# Reading an antibody interface on a Treponema helix-turn-helix protein

The starting design is an antibody Fv that sits on a mostly helical surface of its target, a helix-turn-helix domain protein from Treponema. Nothing here is measured: structures and binding effects alike are computed predictions.

Target sequence: MTNEEIHRYVIEKIRLARISKGLSQLEVCTRGNFSQSFYTHVESGRNQPSLMTIIRIAEVLETNPREFFPESEIKSKSEIKKEIAALLEAL

Starting design: VH: QITLKESGPTLVKPTQTLTLTCTFSGFSVSNFGFEASWIRQPPGKALEWLASIYWHDDNVNNPSLKSRLTVTKDTSKNQVVLTMTNMDPVDTATYYCARVYTTYKFQGGLDIWGQGTLVTVSS VL: DIQMTQSPSSLSTSVGDRVTITCRASQDIDDYLAWYQQKPGKAPKLLIYAASSLESGVASRFSGSGSGTDFTFTISSLQPEDVATYFCQQYVDLPFTFGQGTKLEIK

Folding the sequences together gives this model.
């Protein structure tokens, strides 16, 4: 994923977490001590949130911040070797 | 050219389950930044948003209808599917699918709509 | 729920006239507002998003303004093909809600 795609993913997950909990943007601003224009622009993608901003948003939303990020699959060399060995045995 | 087409039954009886399919042409429902929505319009009345589904398979439903709605995505057929249980005559409406697509910012606004399908609920 | 109230409910005016339609939200929605045009028997067409941004391919006589709770949609010079129902939509909070519509006719 590109950096822009990751940014888009993160702000969308923040928005979905908020609206799924029935919280308004104003409630998030009040609870998290954000200016209204700053927060609304985070959700629209006009502002890029810092890591600390994402953590504060996660606290307000009572959500684990890892849920805002895409999963990645990084396989170690040993994991790759185990998979190759298993495929060879199945032959 | 991107087009959306709703398909499914046009007449259902009360208590039956409605299944509607939105078929996308010229655009993949797997594309990053994809959002599809189902919206209905009773004859002579305002539009009502029903549900939305995203490229990462998260979805949101209208809270007043949440227990009746299921929305799914079938990437192999390039389709979005709405299921609505326990149909009632008040659910008679034209049903639309529509989309938003952006790759780097939330835009809002449904930029492409299907032609709509009238679903009548009566005995 | 956020209620979207449009004014007027219907409007009859002449070709070339300036048309103004308003939309009021029951809560602050910042600029999370879209305007649509719907002709009889047709699906809605997006005209304006983010309160004031013109959708690609939409004629420049259409415009939108406002933020917060009060929004205005304008047709600078009415054309015959603009006969339709116009409505606003908020997309900030669930459920996403639409205005009841404004029916525009030509005298």
């Amino acid at each position: 994923m590109t950096n822009e795609e990751i940014h888009r993913y993160v702000i969308e997950k923040i928005r979905l977490a908020r609206i799924s909990k029935g919280l308004s943007q104003l409630e998030v601003c009040t609870r998290g001590n954000f200016s209204q224009s700053f927060y609304t622009h985070v959700e629209s993608g006009r502002n890029q949130p810092s890591l600390m901003t994402i953590i504060r948003i996660a606290e307000v939303l009572e959500t684990n911040p890892r849920e805002f990020f895409p999963e990645s699959e990084i396989k170690s060399k040993s994991e790759i070797k185990k998979e190759i060995a298993a495929l060879l045995e199945a032959l | 050219q991107i087009t959306l087409k709703e398909s499914g039954p046009t007449l259902v009886k009360p208590t039956q389950t409605l299944t509607l399919t939105c078929t996308f042409s010229g655009f993949s429902v797997s594309n990053f930044g994809f959002e599809a929505s189902w919206i209905r319009q009773p004859p002579g009345k305002a539009l009502e948003w029903l549900a939305s589904i995203y490229w990462h398979d998260d979805n949101v439903n209208n809270p007043s209808l949440k227990s009746r709605l299921t929305v799914t995505k079938d990437t192999s057929k390039n389709q979005v599917v709405l299921t609505m249980t326990n149909m009632d005559p008040v659910d008679t409406a034209t049903y639309y699918c529509a989309r938003v697509y952006t790759t780097y910012k939330f835009q809002g606004g449904l930029d492409i709509w299907g032609q709509g399908t009238l679903v009548t609920v009566s005995s | 729920d956020i209620q979207m109230t449009q004014s007027p409910s219907s409007l009859s005016t002449s070709v070339g006239d300036r048309v103004t339609i308003t939309c009021r939200a029951s809560q602050d929605i910042d600029d999370y507002l879209a305007w649509y045009q719907q002709k009889p028997g047709k699906a809605p067409k997006l005209l304006i998003y983010a309160a004031s941004s013109l959708e690609s391919g939409v004629a420049s006589r259409f415009s939108g303004s406002g933020s917060g709770t009060d929004f205005t949609f304008t047709i600078s010079s009415l054309q015959p093909e603009d006969v339709a129902t116009y409505f606003c939509q908020q997309y900030v909070d669930l459920p996403f809600t639409f205005g009841q519509g404004t029916k525009l006719e030509i005298k």

Binder residues carry H: for the heavy chain or L: for the light chain, and target residues have no prefix. Numbering runs sequentially along each chain.

The heavy chain covers the target's first helix, with H:Tyr54 against Glu12 and Leu16, H:Trp55 against Tyr9, and H:Asp58 paired with Lys13. Its third loop, CDR-H3, reaches Ser44. In the light chain, L:Asp31 pairs with Arg46 and L:Asp93 with Arg18. Each variant is built on, and compared with, the best design so far: the incumbent.

## H:Gly33Asp, H:Tyr54Leu and L:Phe96Gln

Do these mutations improve or worsen binding?

Prediction: Neither; they look neutral, and the incumbent stays.

Leucine keeps the tyrosine's contacts with Glu12 and Leu16, while the other two positions hardly engage the target before or after. The pose shifts, and new light-chain hydrogen bonds to Gln36 and Ser37 may offset H:Phe106 leaving Arg15 and Ser44.

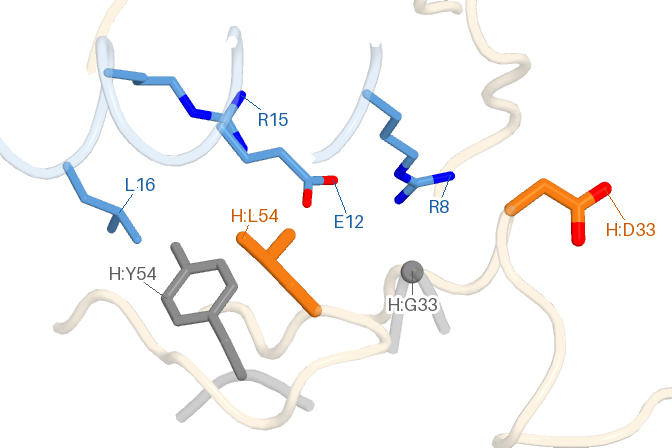
H:Tyr54Leu and H:Gly33Asp, with old side chains gray, new ones orange, and the target's Arg8, Glu12 and Leu16 blue. These views use one predicted model apiece and draw its polar contacts as dashes; only those that persist from model to model count as bonds in the text.

## H:Lys105Gly and H:Phe106Asn

What is the expected effect of this pair?

Prediction: Enhanced binding. Both mutations carry forward.

The phenylalanine lies against Arg15 and Ser44. Asparagine keeps the Arg15 contact and hydrogen-bonds to the backbones of Ile11 and Glu43, suggesting that a small amide suits this site. H:105 only grazes the target either way, though glycine's flexibility could also help.

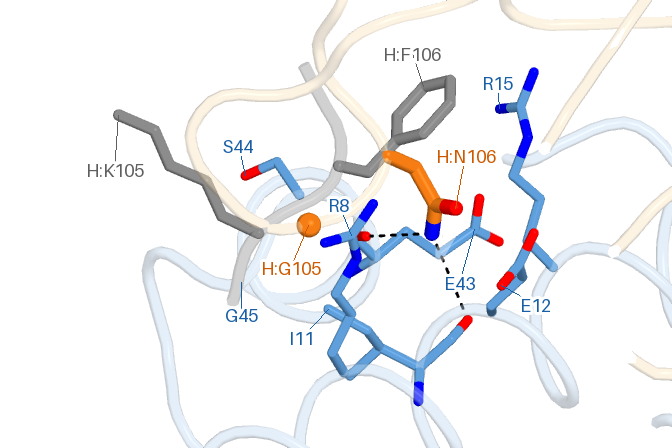
H:Phe106Asn and H:Lys105Gly beside Ile11, Arg15, Glu43 and Ser44.

## H:Gly33Arg and H:Thr102Ile

Claim: this variant binds better than the incumbent. Agree or disagree?

Prediction: Agree, it binds better. Both mutations are kept.

Both old residues merely brush Arg8. Now the pose shifts, arginine forms a salt bridge with Glu4, and isoleucine rests against Arg8. Either the charge pairing or the added packing could be responsible.

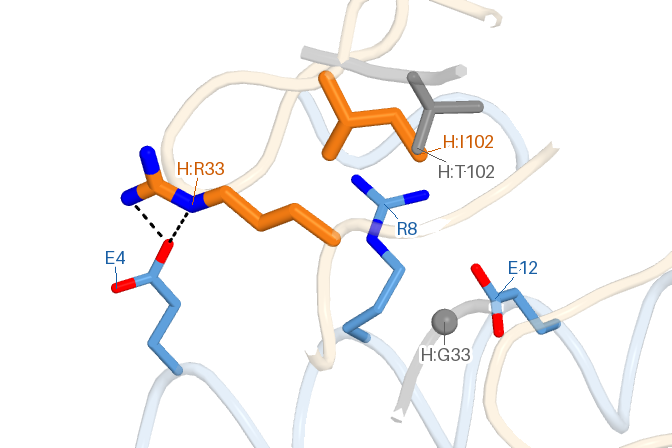
H:Thr102Ile and H:Gly33Arg with Glu4, Arg8 and Glu12.

## H:Gln107Ser, L:Asp30Tyr and L:Ser52Asp

What are these likely to do to binding?

Prediction: Likely diminish it greatly. The incumbent stays.

In the incumbent, H:Gln107 hydrogen-bonds to Arg15 and Ser44, L:Asp30 bonds to Ser37, and L:Ser52 has no lasting contact. The variant cannot be placed reliably on the target, so contacts cannot explain the drop.

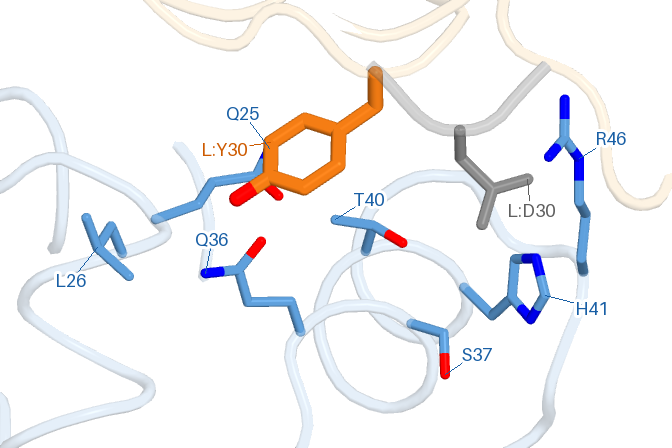
L:Asp30Tyr with Gln36, Ser37, Thr40 and His41.

## H:Gln107Ser, H:Gly109Pro and L:Asp30Tyr

Does this combination impair binding?

Prediction: No, it improves binding. All three join the incumbent.

Where aspartate offers a hydrogen bond to Ser37, tyrosine bonds to that residue's backbone and spreads across Ser37, Thr40 and His41. H:Ser107 trades glutamine's hydrogen bonds for packing against Ser44. H:109 makes no lasting contact, though proline may stiffen the loop. The reversal from the previous variant could come from adding the proline, omitting L:Ser52Asp, or both.

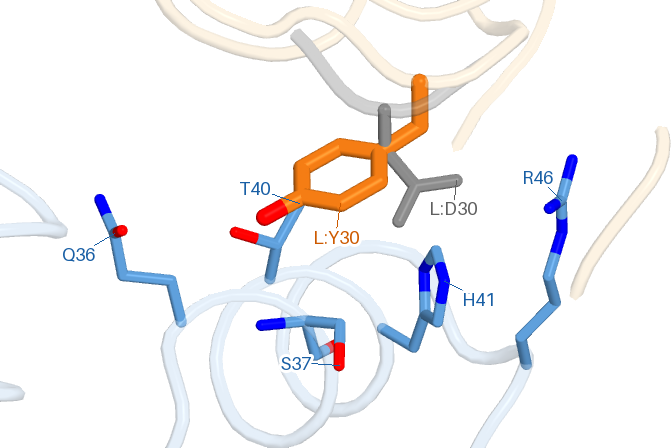
L:Asp30Tyr beside Ser37, Thr40, His41 and Arg46.

## H:Tyr54Arg and H:Ser107Leu

If the binder carried these, would binding get stronger?

Prediction: No, it would weaken. Neither is kept.

Arginine still touches Glu12, but loses Leu16 and brings a positive charge near Arg15, probably an unfavorable exchange. Leucine at H:107 meets Arg15 in place of Ser44.

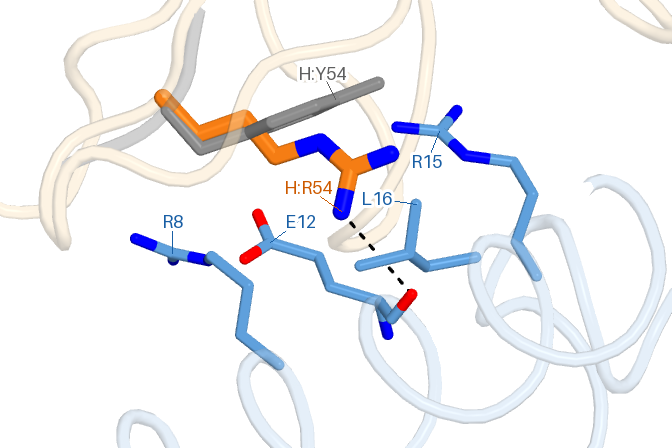
H:Tyr54Arg with Glu12, Arg15 and Leu16.

## H:Phe32Thr, H:Tyr104Phe and L:Tyr30Ile

Does this set improve or worsen binding?

Prediction: It worsens it, so the incumbent stands.

Threonine gains a hydrogen bond to Glu5 but gives up the ring's contact with Glu4. Replacing the tyrosines removes hydrogen bonds from H:104 to Arg46 and from L:30 to Ser37, although packing persists. Arg8 also loses its salt bridge with H:Glu35, so several losses may contribute.

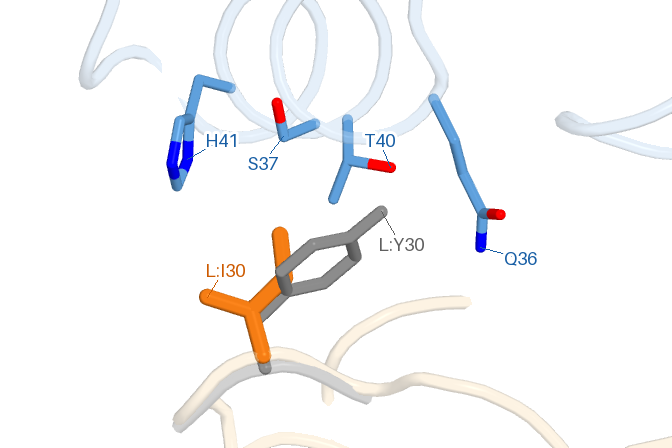
L:Tyr30Ile with Ser37, Thr40 and His41.

## H:Ile102Thr, H:Tyr104Phe and L:Tyr32Leu

In brief, what effect should we expect?

Prediction: Sharply diminished binding. The variant is set aside.

L:Tyr32 both presses against and hydrogen-bonds to His41, Ser44 and Arg46, whereas leucine scarcely reaches this polar patch. H:Phe104 slips from Arg46 to Gly45. Threonine's new bond to Arg8 apparently cannot compensate.

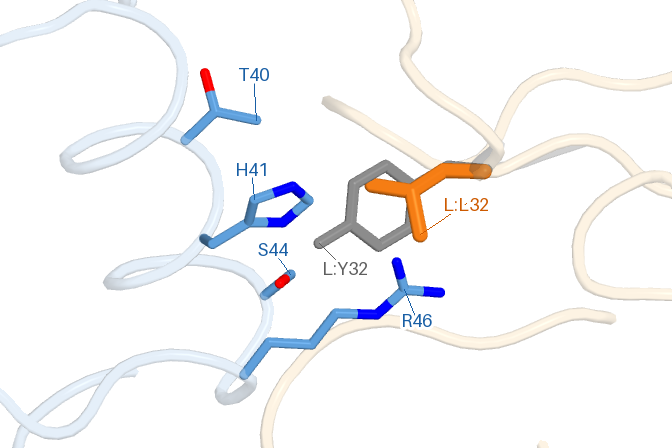
L:Tyr32Leu with His41, Ser44 and Arg46.

## H:Tyr104Phe and L:Tyr30Ile

Claim: this pair makes a better binder. Do you agree?

Prediction: Disagree; it binds worse and is dropped.

Without the hydroxyl, H:104 loses Arg46. Isoleucine covers the same patch as L:Tyr30, but its side chain cannot bond to Ser37. The decline occurs with H:Phe32 intact, suggesting that at least one of these tyrosines offers more than bulk.

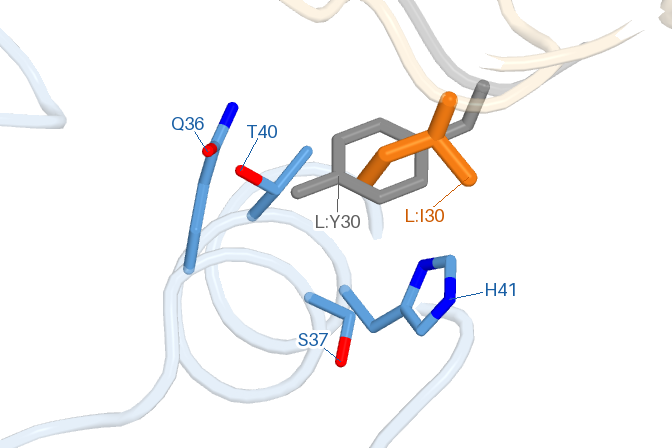
L:Tyr30Ile beside Gln36, Ser37, Thr40 and His41.

## H:Arg33Asp, H:Tyr54Leu and H:Ser107Gln

What is this trio likely to do?

Prediction: Likely weaken binding severely. The incumbent remains.

Reversing the charge at H:33 removes the Glu4 salt bridge, leucine loses Leu16, and glutamine still meets Ser44. The same aspartate and leucine appear in the earlier neutral variant, but there H:33 has no salt bridge to lose.

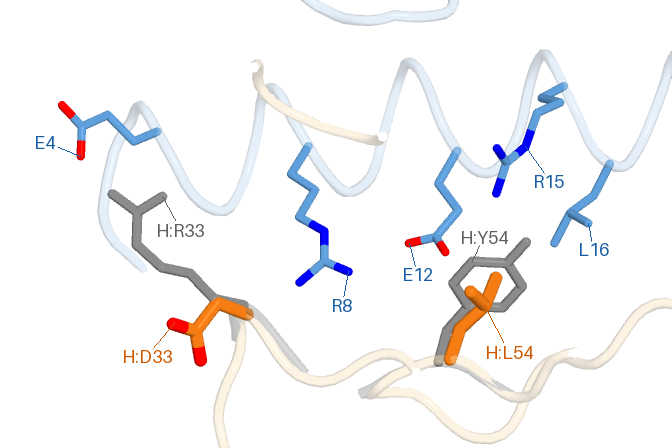
H:Tyr54Leu and H:Arg33Asp with Glu4, Arg8, Glu12 and Leu16.

## H:Ser107Gln and L:Asp93Trp

Do these mutations impair binding?

Prediction: Yes, heavily. Neither carries forward.

H:Ser107 sits against Ser44, while L:Asp93 pairs with Arg18 despite lying near the acidic Glu43. Tryptophan is bulky and cannot make that salt bridge, a plausible cause, but the variant has no dependable pose to check.

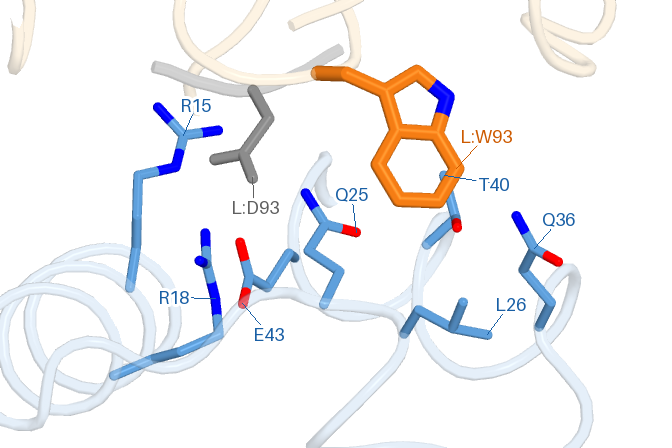
L:Asp93Trp with Arg18, Gln25 and Glu43.

## H:Asn106Phe and L:Tyr30Ile

Would binding get stronger with this pair?

Prediction: No, it would become much weaker. The incumbent holds.

The incumbent's asparagine bonds to the backbone of Glu43, and its tyrosine to that of Ser37. Neither replacement side chain can hydrogen-bond, but with the variant's placement uncertain, that explanation is tentative.

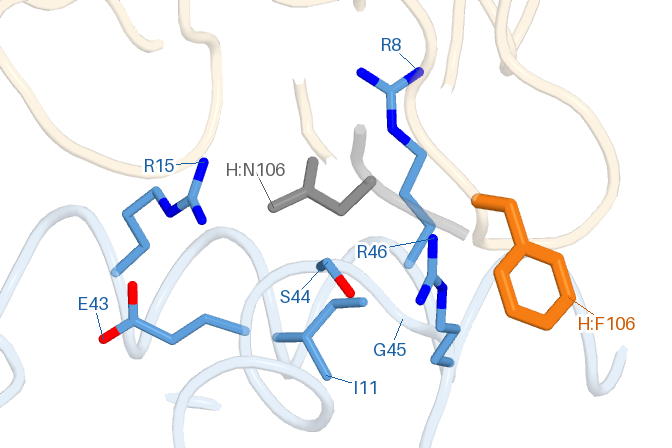
H:Asn106Phe, laid onto the incumbent's pose, with Ile11, Glu43 and Ser44.

## H:Arg33Tyr and H:Tyr104Ser

Is binding improved or worsened here?

Prediction: Worsened, and the pair is left behind.

Tyrosine at H:33 forfeits the Glu4 salt bridge, and serine at H:104 only skims Arg46. Serine has a hydroxyl too, but probably lacks the reach to use it here.

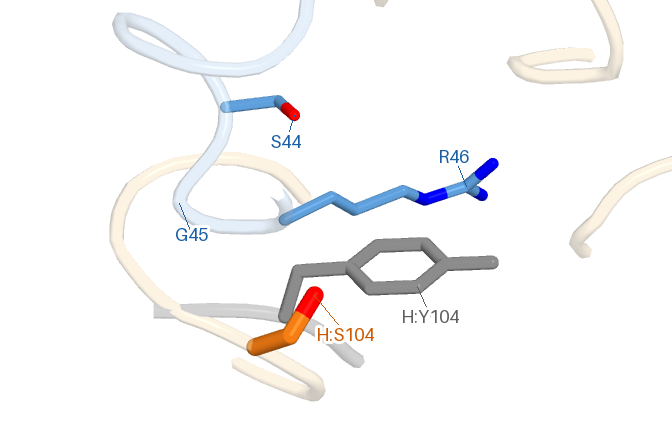
H:Tyr104Ser with Ser44, Gly45 and Arg46.

## H:Phe32Arg and H:Tyr54Asn

What effect on binding do you expect?

Prediction: A large loss. The incumbent is unchanged.

Arginine exchanges packing against Glu4 for a salt bridge with Glu5. The short asparagine loses Leu16 and nearly loses Glu12, while Arg8 parts from H:Phe34 and H:Glu35. A new charge pair seems a poor trade for these contacts.

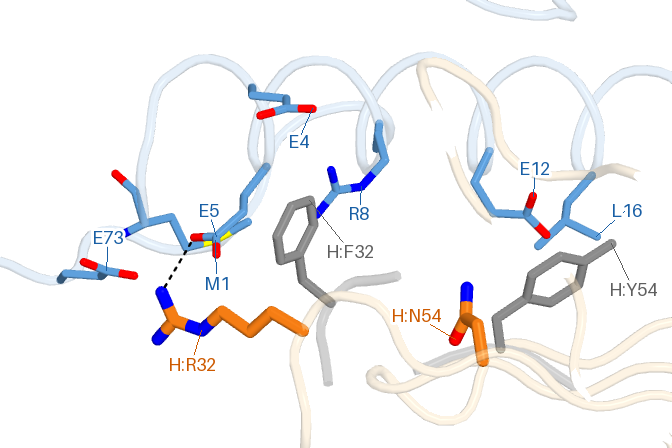
H:Phe32Arg and H:Tyr54Asn with Glu5, Arg8, Glu12 and Leu16.

## H:Arg33Tyr, H:Ile102Gln and L:Tyr30Trp

Claim: this variant beats the incumbent. Agree or disagree?

Prediction: Disagree; it binds far worse and is not kept.

Tryptophan extends the packing to Gln36 but drops the hydrogen bond to Ser37. H:Tyr33 leans on Arg8 without pairing with Glu4, and glutamine loses most of isoleucine's contact with Arg8. The larger ring apparently cannot cover these losses.

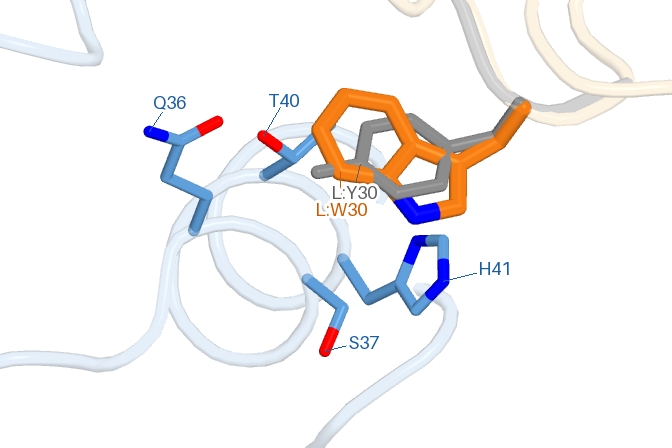
L:Tyr30Trp with Gln36, Ser37, Thr40 and His41.

## H:Arg33Asp and H:Ser107Gln

What will these two probably do to binding?

Prediction: Likely diminish it greatly. The incumbent stays.

Glutamine touches Ser44 as serine does, but aspartate loses Glu4, and the neighboring H:Phe34 and H:Glu35 release Arg8. H:Tyr54 is intact this time, so a large drop does not require changing it.

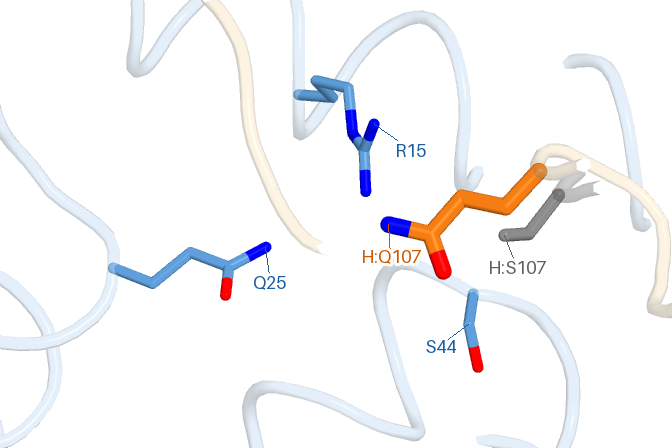
H:Ser107Gln with Arg15, Gln25 and Ser44.

## H:Arg33Asp and H:Asn106Phe

Does this pairing impair binding?

Prediction: Yes, binding is impaired. Neither is adopted.

The Glu4 salt bridge disappears again. Phenylalanine loses the bond to Glu43, but keeps the backbone bond to Ser44 and settles against His7, Arg8 and Gly45. Both mutations fare worse with other partners, suggesting that the accompanying changes matter.

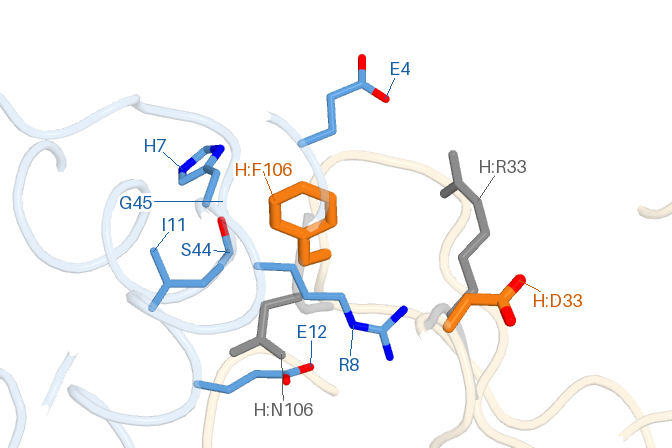
H:Asn106Phe and H:Arg33Asp with Glu4, His7, Arg8 and Ser44.

## H:Phe34Asp, H:Trp55Tyr and H:Asn106Met

If the binder carried these, would it bind more strongly?

Prediction: No, far more weakly. The incumbent stands.

In the incumbent, the H:Phe34 backbone bonds to Arg8, H:Trp55 covers Met1, Arg8 and Tyr9, and H:Asn106 bonds to Glu43. Losing aromatic surface and an amide might disturb all these sites, but no trustworthy pose emerges to show it.

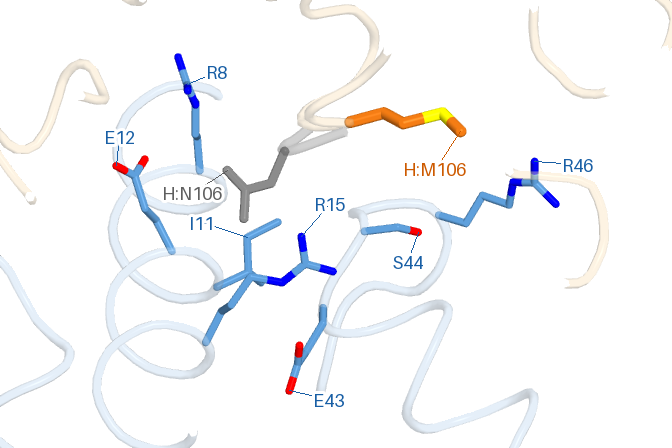
H:Asn106Met, laid onto the incumbent's pose, with Ile11, Glu12, Glu43 and Ser44.

## What this target wants

The best design carries H:Gly33Arg, H:Thr102Ile, H:Lys105Gly, H:Phe106Asn, H:Gln107Ser, H:Gly109Pro and L:Asp30Tyr. It is predicted to bind far better than the start, with a confidently modelled interface.

Final design: VH: QITLKESGPTLVKPTQTLTLTCTFSGFSVSNFRFEASWIRQPPGKALEWLASIYWHDDNVNNPSLKSRLTVTKDTSKNQVVLTMTNMDPVDTATYYCARVYITYGNSGPLDIWGQGTLVTVSS VL: DIQMTQSPSSLSTSVGDRVTITCRASQDIYDYLAWYQQKPGKAPKLLIYAASSLESGVASRFSGSGSGTDFTFTISSLQPEDVATYFCQQYVDLPFTFGQGTKLEIK

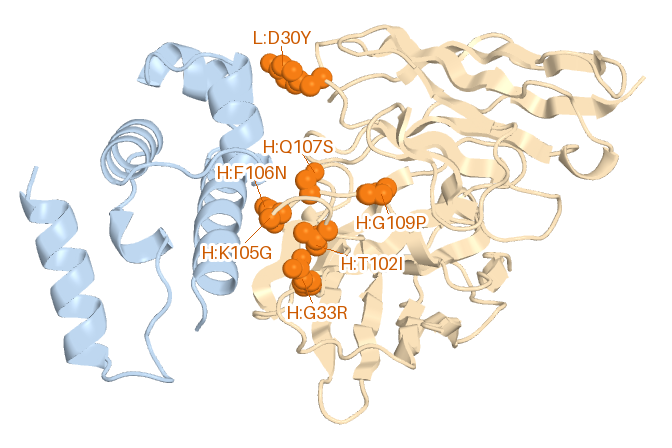
The final complex, with the target pale blue, the binder pale orange, and side chains that differ from the start as orange spheres.

Along the first helix, the predictions favor complementary charges: H:Arg33 for Glu4, H:Glu35 for Arg8, H:Asp58 for Lys13 and L:Asp93 for Arg18. Packing comes from aromatics at H:32, H:54 and H:55, and from isoleucine at H:102.

From Ser37 to Arg46, they favor small polar residues at H:106 and H:107, and tyrosines that both pack and hydrogen-bond at H:104, L:30 and L:32.

They disfavor variants that give up the Glu4 salt bridge, lose the H:54 contact with Leu16, or replace H:Asn106 or those tyrosines with nonpolar side chains. Because the mutations come in groups, and H:Glu35 and H:Asp58 are never varied, each single-position preference remains an inference.